Biochemist: The target is invertebrate-type lysozyme 3 from Caenorhabditis elegans, and the binder is an antibody Fv.

The target sequence is: DCLHCICMRESGCKPIGCNMDVGSLSCGYYQIKLPYYEDCGQPTKKSGETTEAAWKRCANDLSCATTCVENYYNRYKSQCAGTGQGACEVMARNHNGGPQGCKHSGTLGYWNGIKSCCGCS

The starting design is: VH: QLQLQESGPGLVKPSETLTLTCTVSGGSISSRGYEWVWIRQPPGKGLEWIGHIDYDGITEYNPSLKSRVTVSVDTSKNQFSLKLNSVAATDTALYYCARSYFKQGEYGFDIWGQGTLVTVSS VL: QSALTQPASVSGSPGQSITISCTGTSSDIGLFDSVSWYQQHPGKAPELMIYKVNRRPSGVSDRFSGSKSGNTASLTISGLQAEDEADYYCSSPSTDPPVVFGGGTKLTVL

Backbone model:
Amino acid sequence: DCLHCICMRESGCKPIGCNMDVGSLSCGYYQIKLPYYEDCGQPTKKSGETTEAAWKRCANDLSCATTCVENYYNRYKSQCAGTGQGACEVMARNHNGGPQGCKHSGTLGYWNGIKSCCGCS
Amino acid sequence: QLQLQESGPGLVKPSETLTLTCTVSGGSISSRGYEWVWIRQPPGKGLEWIGHIDYDGITEYNPSLKSRVTVSVDTSKNQFSLKLNSVAATDTALYYCARSYFKQGEYGFDIWGQGTLVTVSS
Amino acid sequence: QSALTQPASVSGSPGQSITISCTGTSSDIGLFDSVSWYQQHPGKAPELMIYKVNRRPSGVSDRFSGSKSGNTASLTISGLQAEDEADYYCSSPSTDPPVVFGGGTKLTVL
């Protein structure tokens, strides 16, 4: 399925911890950065917990990270409505390229990898 | 530390093909989320994006050069290459290879080679 | 012509602040929050100074800051120093082509 293929492309679908890219960390199953976690509604964040701690825990928990990816898709999919793209294409391209990824030609390579993995649209 | 080094001829004759290679050391050319980029700078002028190849082998090119340019990757050598056909004097430039970082809307050319001057002259 | 418009030159005195503009369109700077800025000293490769409009890579001085309004991005250098004298380029993703650069701005420190 689409989510599994994104997970596989980002981490081999494993809780691989955090790694530094250009001065910011990407964490876990879907290699989520902190601003992405904030945009997806901070699932499972506990009262009194820092956003950073919640993010790192969520990104390395498959269920929480998947919810975050789904929430991010739902938040930004309307910006892609005029493109004619299917749900998986929008999800993949916005995951890769941010809120306007579906309009950036530079996300097409990422999408083609996901499409080859799942045959989705 | 990841480093990029351009190699190739410094002088190419008009109408011939320019081939440049960029060797990646201290990291993998197959790393997820990165694109491998060629950028040039004619003497005394600004930067011009030529094209790039991503970690899955997908290429994108500057429309002004698309008919003459090919970028390719050799994962076994950890290298990527530029081929520019039918060169003219206007292709004289300092050629850089670079890595573009591209994850979740974060984007930039975060690592550059030192550049290699290519002169097109008889 | 470059796709993004920058002033050809700007100048300032040590200790002052200066701003370099980068104007694009609703298909690049206006659409994406991904403007990046590069500093290039003579004879050297460009160096990434700002990404994602206003973020600094590790090791870049907090005297460098970025902002964006509509189709125009700005790089601001505060506390201007002699070593800031360089060429500055902006870049942005675009709907097509995927990458565009500004024409460059020469900063002179007087």
């Amino acid at each position: 399925d689409c989510l599994h293929c994104i997970c596989m492309r980002e981490s081999g679908c494993k809780p691989i911890g955090c790694n530094m890219d250009v001065g910011s960390l990407s964490c876990g199953y879907y290699q989520i950065k902190l601003p992405y976690y904030e945009d997806c509604g901070q699932p499972t964040k506990k009262s009194g917990e820092t956003t950073e701690a919640a993010w790192k825990r969520c990104a390395n928990d498959l269920s929480c990270a998947t919810t975050c990816v789904e929430n991010y898709y739902n938040r930004y999919k309307s910006q892609c409505a005029g493109t004619g793209q299917g749900a998986c294409e929008v999800m993949a391209r916005n995951h890769n390229g941010g809120p306007q990824g579906c309009k950036h030609s530079g996300t097409l390579g990422y999408w083609n990898g996901i499409k080859s993995c799942c045959g989705c649209s | 530390q990841l480093q990029l080094q351009e190699s190739g001829p410094g002088l190419v004759k008009p109408s011939e093909t320019l081939t440049l290679t960029c060797t990646v050391s201290g990291g993998s050319i197959s790393s997820r989320g990165y694109e491998w980029v060629w950028i040039r700078q004619p003497p005394g002028k600004g930067l011009e994006w030529i094209g790039h190849i991503d970690y899955d082998g997908i290429t994108e090119y500057n429309p002004s050069l698309k008919s003459r340019v090919t970028v390719s990757v050799d994962t076994s050598k950890n290298q990527f290459s530029l081929k520019l056909n039918s060169v003219a004097a206007t292709d004289t430039a300092l050629y850089y290879c670079a890595r573009s970082y591209f994850k979740q809307g974060e984007y930039g050319f975060d690592i550059w080679g030192q550049g290699t001057l290519v002169t097109v002259s008889s | 012509q470059s796709a993004l418009t920058q002033p050809a030159s700007v100048s300032g005195s040590p200790g002052q602040s200066i701003t370099i503009s980068c104007t694009g369109t609703s298909s690049d700077i206006g659409l994406f929050d991904s403007v990046s800025w590069y500093q290039q000293h003579p004879g050297k490769a460009p160096e990434l100074m700002i990404y994602k409009v206003n973020r600094r890579p590790s090791g870049v001085s907090d005297r460098f800051s970025g902002s964006k309004s509509g189709n125009t991005a700005s790089l601001t250098i505060s506390g201007l120093q002699a070593e800031d004298e360089a060429d500055y380029y902006c870049s942005s993703p675009s709907t097509d082509p995927p990458v565009v650069f500004g024409g460059g701005t020469k900063l002179t420190v007087l």

Where is the site?

Structural biologist: It spans helices and loops, mainly around target Arg9, Asp21 to Tyr36, and His95 to Gly113. All the structures and binding outcomes we discuss come from computation, and none is measured. Binder residues are marked heavy or light, and unmarked ones belong to the target. Numbering is sequential along each chain, with no antibody scheme.

Biochemist: What does light p.Arg55Trp do in the first round?

Structural biologist: Predicted affinity holds about level, so the start remains the working design. Arginine and tryptophan both only graze target Pro35, which suggests this CDR-L2 position contributes little.

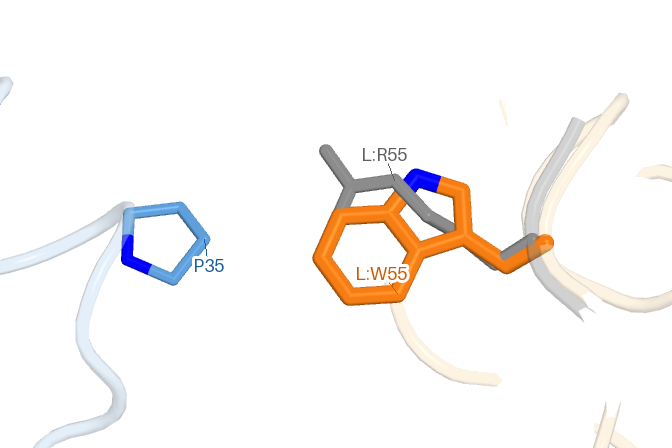
Light p.Arg55Trp is shown near target Pro35, with the old side chain gray, the new one orange and the target blue. Here and below, any dashes link polar atoms that lie close in one sampled model; the text follows the consensus of the predictions, so the two can differ.

Biochemist: And heavy p.Gly105Thr, in CDR-H3?

Structural biologist: The modelled interface deteriorates sharply. The glycine lightly touches target Asn96, Gly97 and Gly98, whereas the threonine variant cannot be placed reliably. Perhaps the loop has no room for a side chain here.

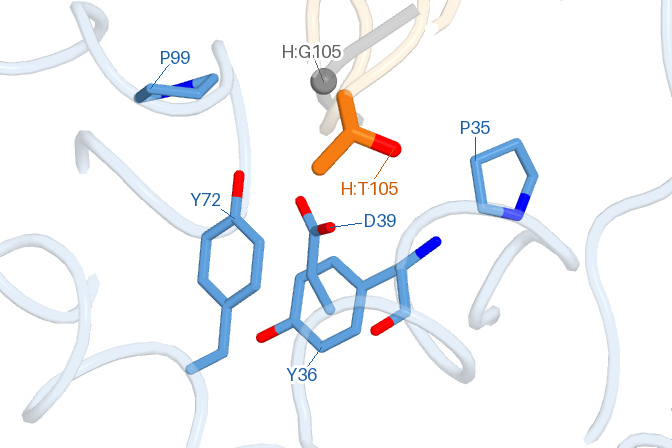
Heavy p.Gly105Thr is shown with target Pro35, Tyr36 and Tyr72, the old binder overlaid on the new pose.

Biochemist: What about heavy p.Tyr55Ala and p.Gln104Arg with light p.Pro98Gln?

Structural biologist: Together they score far below the working design. Heavy Arg104 trades glutamine's hydrogen bonds to the Gln31 and Lys33 backbone for others, plus a salt bridge to Glu10. Heavy Ala55 loses a hydrogen bond to Arg9, and the backbone bond from light position 98 moves from His104 to Ser105. No single substitution can be blamed.

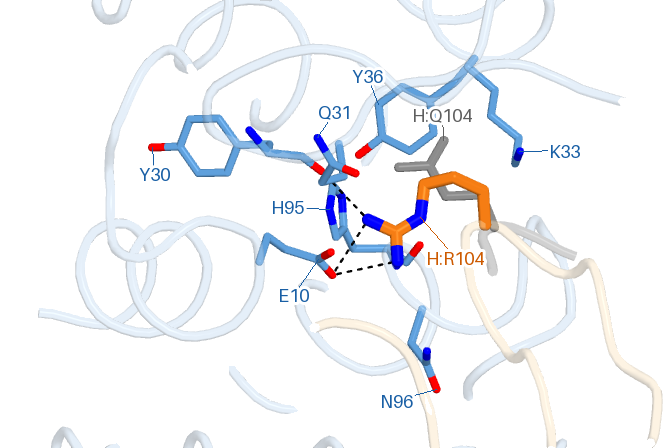
Heavy p.Gln104Arg is shown among target Glu10, Gln31, Lys33 and His95.

Biochemist: How does light p.Thr95Tyr fare?

Structural biologist: Predicted affinity falls steeply. This CDR-L3 residue still rests against target Lys103 and adds hydrogen bonds there and to Ser105, but light Leu31 and heavy Tyr101 lose some packing. The bulky ring may shift the binder's seating.

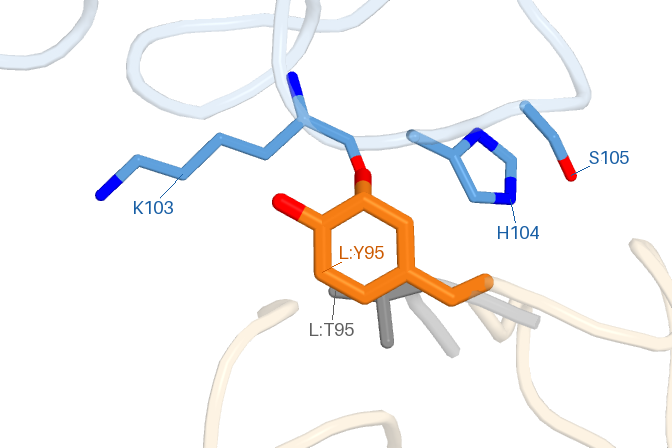
Light p.Thr95Tyr appears beside target Lys103, His104 and Ser105.

Biochemist: What happens with heavy p.Glu106Ser?

Structural biologist: It scores below the working design. The glutamate forms a salt bridge with target Lys33 and a hydrogen bond with Ser24, while serine holds no lasting contact. Both reach and negative charge probably matter.

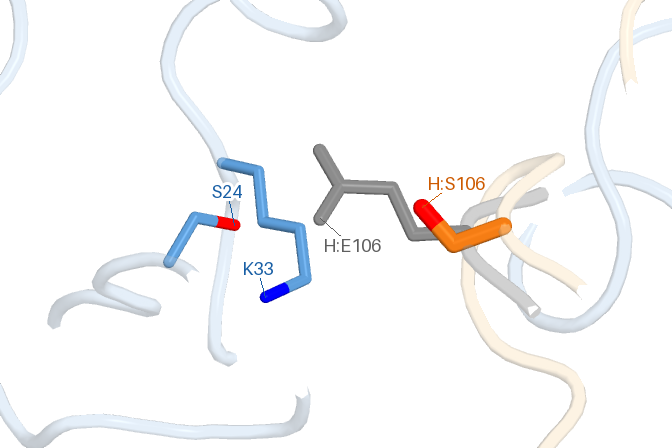
Heavy p.Glu106Ser appears with target Ser24 and Lys33.

Biochemist: And heavy p.Arg32Gly with light p.Phe32Asn?

Structural biologist: The modelled interface deteriorates greatly. In CDR-H1, glycine gives up a hydrogen bond to the Arg9 backbone, and heavy Tyr55 and Asp56 also lose their bonds to Arg9. In CDR-L1, a ring lying against Gln100 and His104 becomes an amide that only brushes Gln100. Either loss could be responsible.

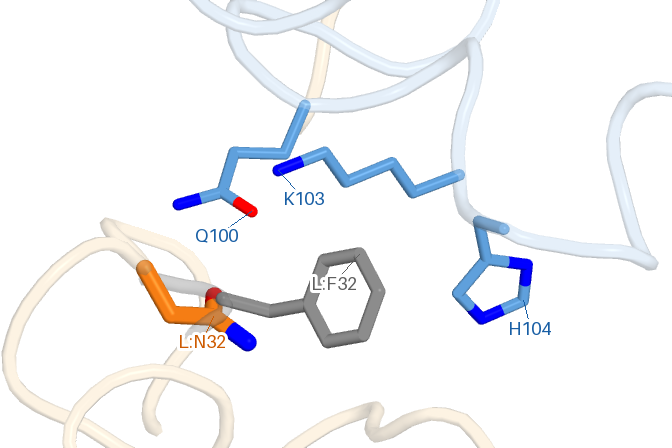
Light p.Phe32Asn is drawn with target Gln100, Lys103 and His104.

Biochemist: The next round combines heavy p.Ser30Asn and p.Asp54Glu with light p.Leu31Asp. What follows?

Structural biologist: A large fall in predicted affinity. Heavy position 30 makes no stable contact either way, and heavy Glu54 gains a salt bridge to Arg9. Light Asp31, however, loses leucine's packing against target Gln100 and Lys103. A short carboxylate may suit their aliphatic stems poorly, though its effect is not isolated.

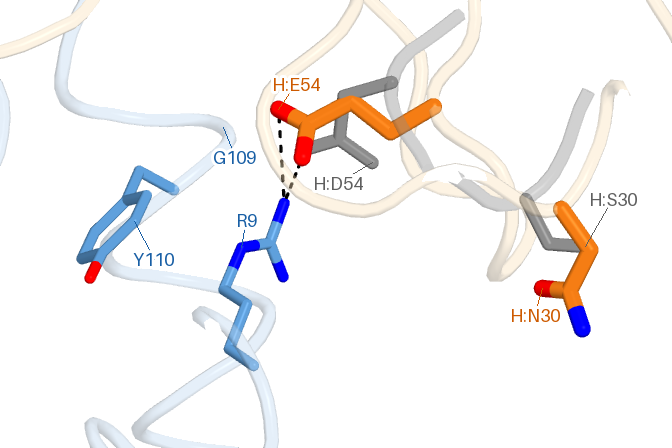
Heavy p.Asp54Glu and p.Ser30Asn are shown with target Arg9, Gly109 and Tyr110, the old binder overlaid on the new pose.

Biochemist: What about light p.Leu31Thr alone?

Structural biologist: It scores about level, and leucine stays. Threonine keeps the packing against target Gln100 but not Lys103, so a smaller, uncharged residue seems tolerable.

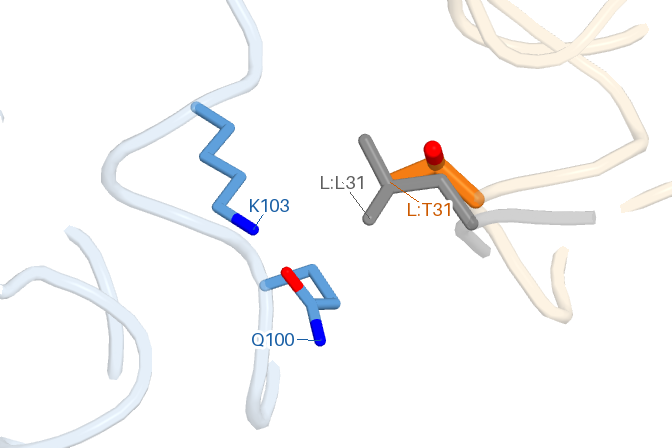
Light p.Leu31Thr appears beside target Gln100 and Lys103.

Biochemist: And heavy p.Tyr55Gln with heavy p.Asp56Gln, in CDR-H2?

Structural biologist: Predicted affinity hardly moves, and neither is kept. Heavy position 55 loses its hydrogen bond to Arg9, and heavy position 56 exchanges its salt bridge with Arg9 for a hydrogen bond. That particular charge pair looks dispensable.

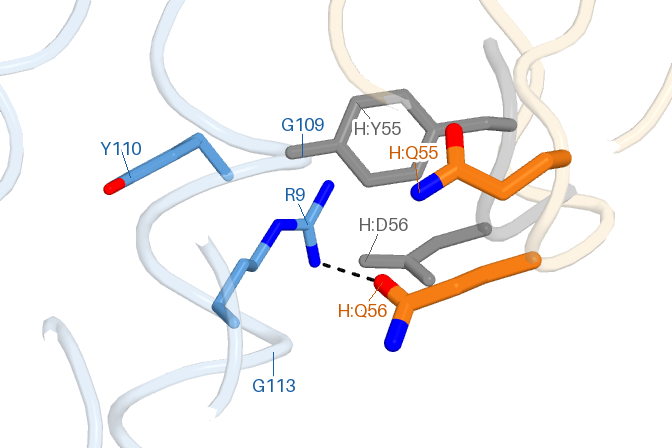
Heavy p.Tyr55Gln and p.Asp56Gln are drawn with target Arg9, Gly109, Tyr110 and Gly113.

Biochemist: How about heavy p.Arg32Pro with heavy p.Tyr55Phe?

Structural biologist: The pair scores about even with the working design, which is still the start. Both hydrogen bonds to Arg9 go, but phenylalanine lies against that arginine, and heavy Glu60 gains a bond to Ser105. These contacts may offset the losses.

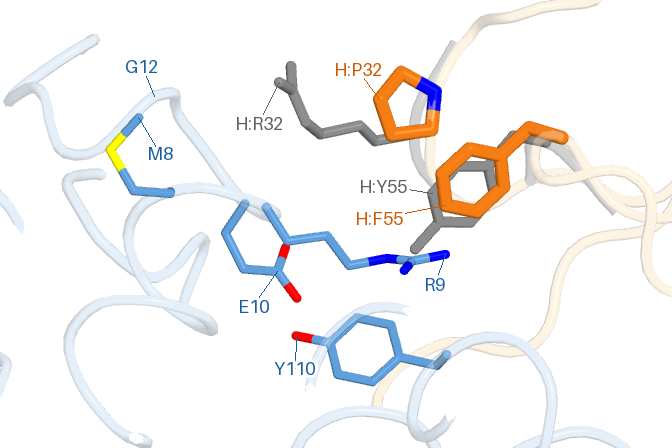
Heavy p.Arg32Pro and p.Tyr55Phe appear with target Met8, Arg9 and Glu10.

Biochemist: What comes of heavy p.Asp56Gly with light p.Phe32Asp and p.Thr95Glu?

Structural biologist: The modelled interface improves, and all three enter the working design. Light Glu95 keeps the packing against target Lys103 and adds hydrogen bonds from its backbone to Ser105. Heavy Gly56 gives up the Arg9 salt bridge, and light Asp32 only skims Gly97 and Gln100 in place of the ring's packing. Added negative charge near target Lys103 might help, but the contacts do not clearly explain the gain.

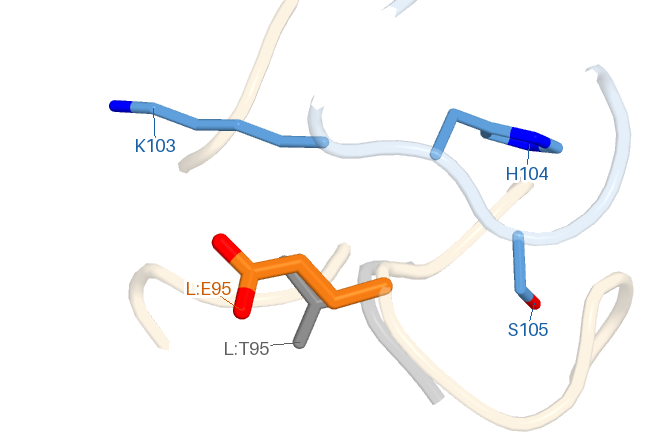
Light p.Thr95Glu is shown beside target Lys103, His104 and Ser105.

Biochemist: On that background, what do heavy p.Gln104Trp and light p.Pro98Trp do?

Structural biologist: They score far below it, and no dependable pose emerges. Heavy Gln104 bonds to the backbone of Gln31, Lys33 and Asn96, while light Pro98 fits against Ser105 and Gly106. An indole may be too large for either spot.

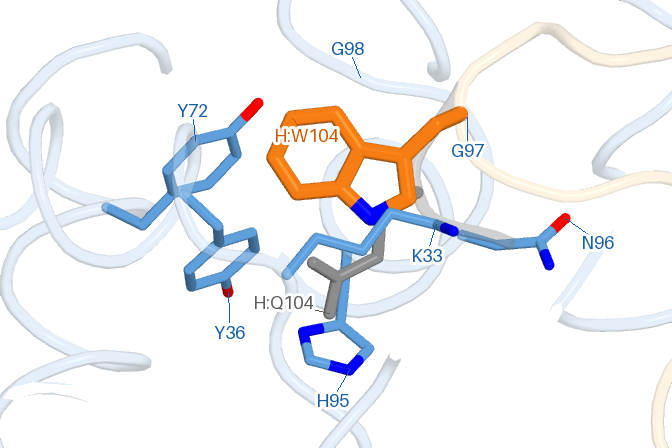
Heavy p.Gln104Trp is drawn among target Lys33, Tyr36, His95 and Asn96.

Biochemist: And heavy p.Phe102His?

Structural biologist: Predicted affinity rises slightly, and the substitution is carried forward. By this stage the phenylalanine only grazes Asn96. Histidine settles against Asn96 and Thr107, and its backbone hydrogen-bonds to Asn96. A smaller, polar ring plausibly suits these polar neighbours better.

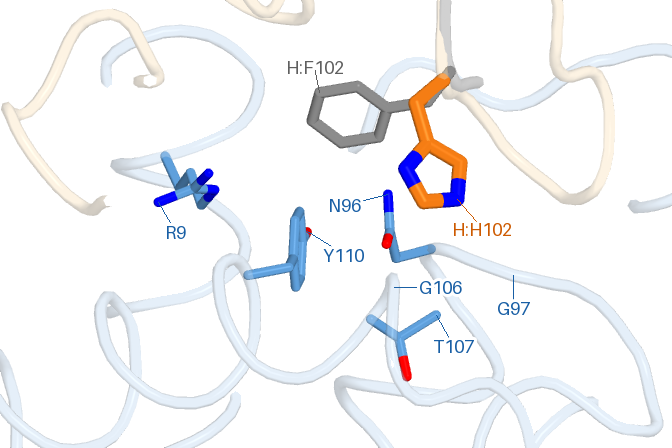
Heavy p.Phe102His appears with target Asn96, Gly97 and Thr107.

Biochemist: What about light p.Ser34Tyr with light p.Ser58Ala?

Structural biologist: The modelled interface deteriorates. Light Ser34 just reaches His104, and tyrosine adds only glancing contacts with Gly97 to Pro99. Light Ala58 loses a faint touch on Val22 and Gly23. Elsewhere, heavy Glu60 lets go of Gly109, so the cost may be indirect.

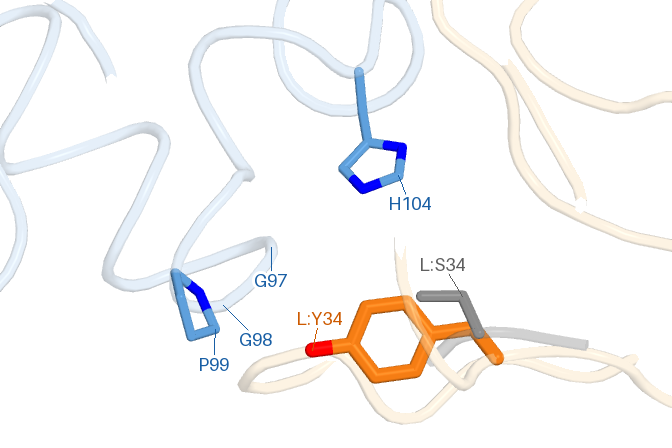
Light p.Ser34Tyr is shown near target Gly97, Gly98, Pro99 and His104.

Biochemist: How does heavy p.Gly105Leu fare with light p.Ser58Thr and p.Pro98Tyr?

Structural biologist: Predicted affinity falls. Heavy Gly105 now has a main-chain hydrogen bond with Asn96, which leucine loses. Light Thr58 makes no stable contact, and light Tyr98 stays against Gly106 while its backbone bonds to Ser105. The result fits a preference for glycine at heavy position 105, though the other substitutions may contribute.

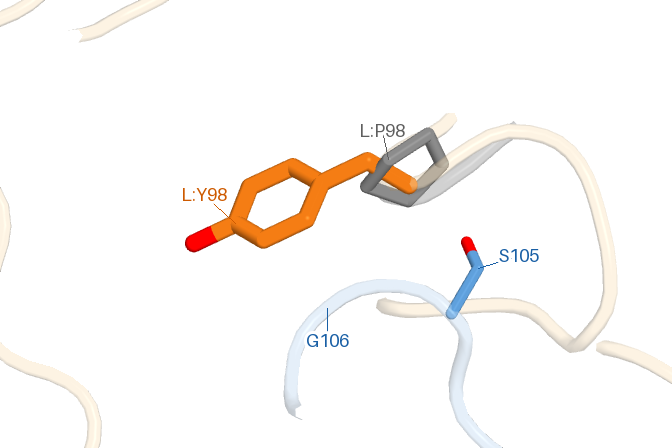
Light p.Pro98Tyr appears beside target Ser105 and Gly106.

Biochemist: And heavy p.Ser31Lys and p.His102Leu with light p.Leu31Asp?

Structural biologist: That set scores far below the working design. Heavy position 31 still has no firm contact, and heavy Leu102 keeps Asn96 but exchanges Thr107 for Gly97. Light Asp31 loses the packing against target Gln100, Lys103 and His104. Both rounds with this aspartate go badly, which is suggestive without being proof.

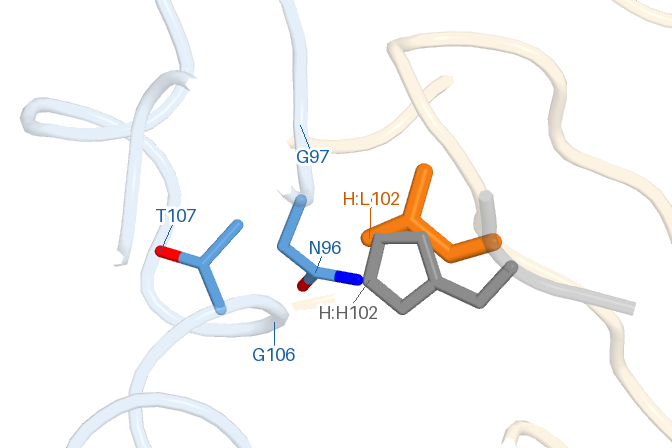
Heavy p.His102Leu is drawn with target Asn96, Gly97, Gly106 and Thr107.

Biochemist: What do light p.Glu95Thr and p.Pro97Val give?

Structural biologist: The modelled interface improves slightly, and both join the working design. The restored threonine still rests on target Lys103 but drops the bonds to Ser105. Where proline only brushes Ser105, light Val97 bonds to it through the backbone, as light Ser94 now does too. Replacing proline frees a backbone NH, which may help, though the two substitutions are not separated.

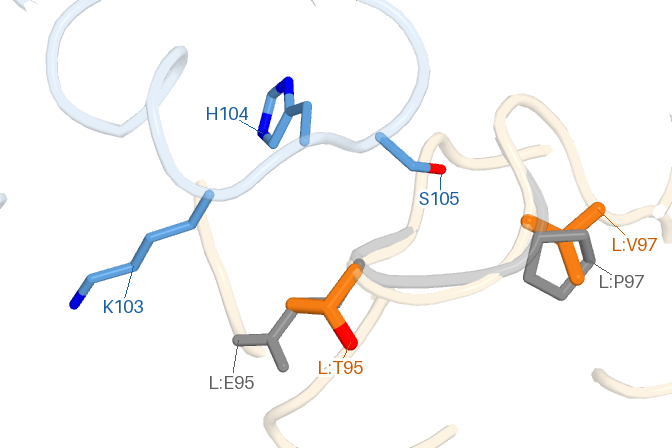
Light p.Glu95Thr and p.Pro97Val appear with target Lys103, His104 and Ser105.

Biochemist: What about heavy p.Asp54Glu by itself?

Structural biologist: Predicted affinity is essentially unchanged, so aspartate stays. In this background it already forms a salt bridge with Arg9. The longer glutamate keeps that and reaches Gly109 and Tyr110, but heavy Tyr55 loses its packing against Arg9, perhaps cancelling the gain.

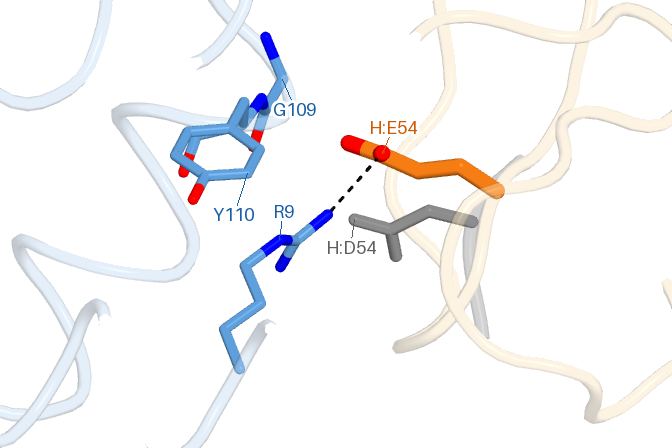
Heavy p.Asp54Glu is shown with target Arg9, Gly109 and Tyr110.

Biochemist: And heavy p.Lys103Asn with light p.Pro57Leu and p.Asp96Gln?

Structural biologist: They score about level and are not kept. Heavy Asn103 replaces lysine's Asp21 salt bridge and Gln31 bond with hydrogen bonds to Asp21 and Ser26, apparently a fair exchange. Light position 57 still lies against Val22, and light position 96 still only skims Ser105.

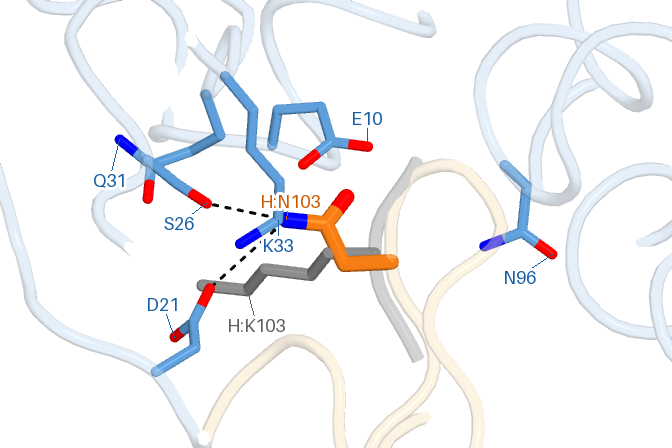
Heavy p.Lys103Asn is drawn among target Asp21, Ser26, Gln31 and Lys33.

Biochemist: Which design is best overall?

Structural biologist: The one carrying heavy p.Asp56Gly and p.Phe102His with light p.Phe32Asp and p.Pro97Val, light position 95 having returned to threonine. It scores far above the start, and its interface is predicted with confidence.

Its sequence is: VH: QLQLQESGPGLVKPSETLTLTCTVSGGSISSRGYEWVWIRQPPGKGLEWIGHIDYGGITEYNPSLKSRVTVSVDTSKNQFSLKLNSVAATDTALYYCARSYHKQGEYGFDIWGQGTLVTVSS VL: QSALTQPASVSGSPGQSITISCTGTSSDIGLDDSVSWYQQHPGKAPELMIYKVNRRPSGVSDRFSGSKSGNTASLTISGLQAEDEADYYCSSPSTDVPVVFGGGTKLTVL

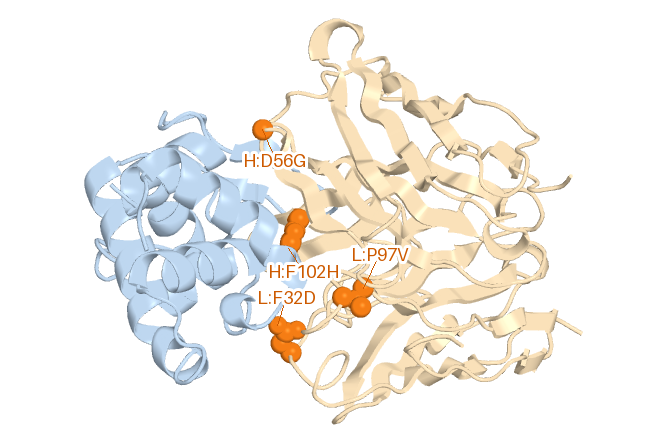
The final complex is shown with the target pale blue, the binder pale orange and the side chains that differ from the start as orange spheres.

Biochemist: So what does this target want from a binder?

Structural biologist: The predictions favor a closely fitted, polar CDR-H3. Glutamine at heavy position 104 bonds to the target backbone, glycine at heavy 105 lies against Asn96, and glutamate at heavy 106 pairs with Lys33. Heavy Tyr101 covers Asp21 and Val22, and histidine is slightly preferred to phenylalanine at heavy 102.

On the light chain, they favor an uncharged residue at position 31 that packs against Gln100, and a CDR-L3 backbone that bonds to Ser105, although such a bond does not rescue the bulkier variants. Light Asp32 ends up hydrogen-bonded to His104, but its own contribution is never isolated. The Arg9 edge seems more forgiving, with heavy Asp54 supplying the salt bridge in the final design.

The predictions argue against a side chain at heavy 105, a short neutral residue at heavy 106 and tyrosine at light 95. Less certainly, because they come only in combinations, they also disfavor arginine or tryptophan at heavy 104, replacing light Pro98, and aspartate at light 31.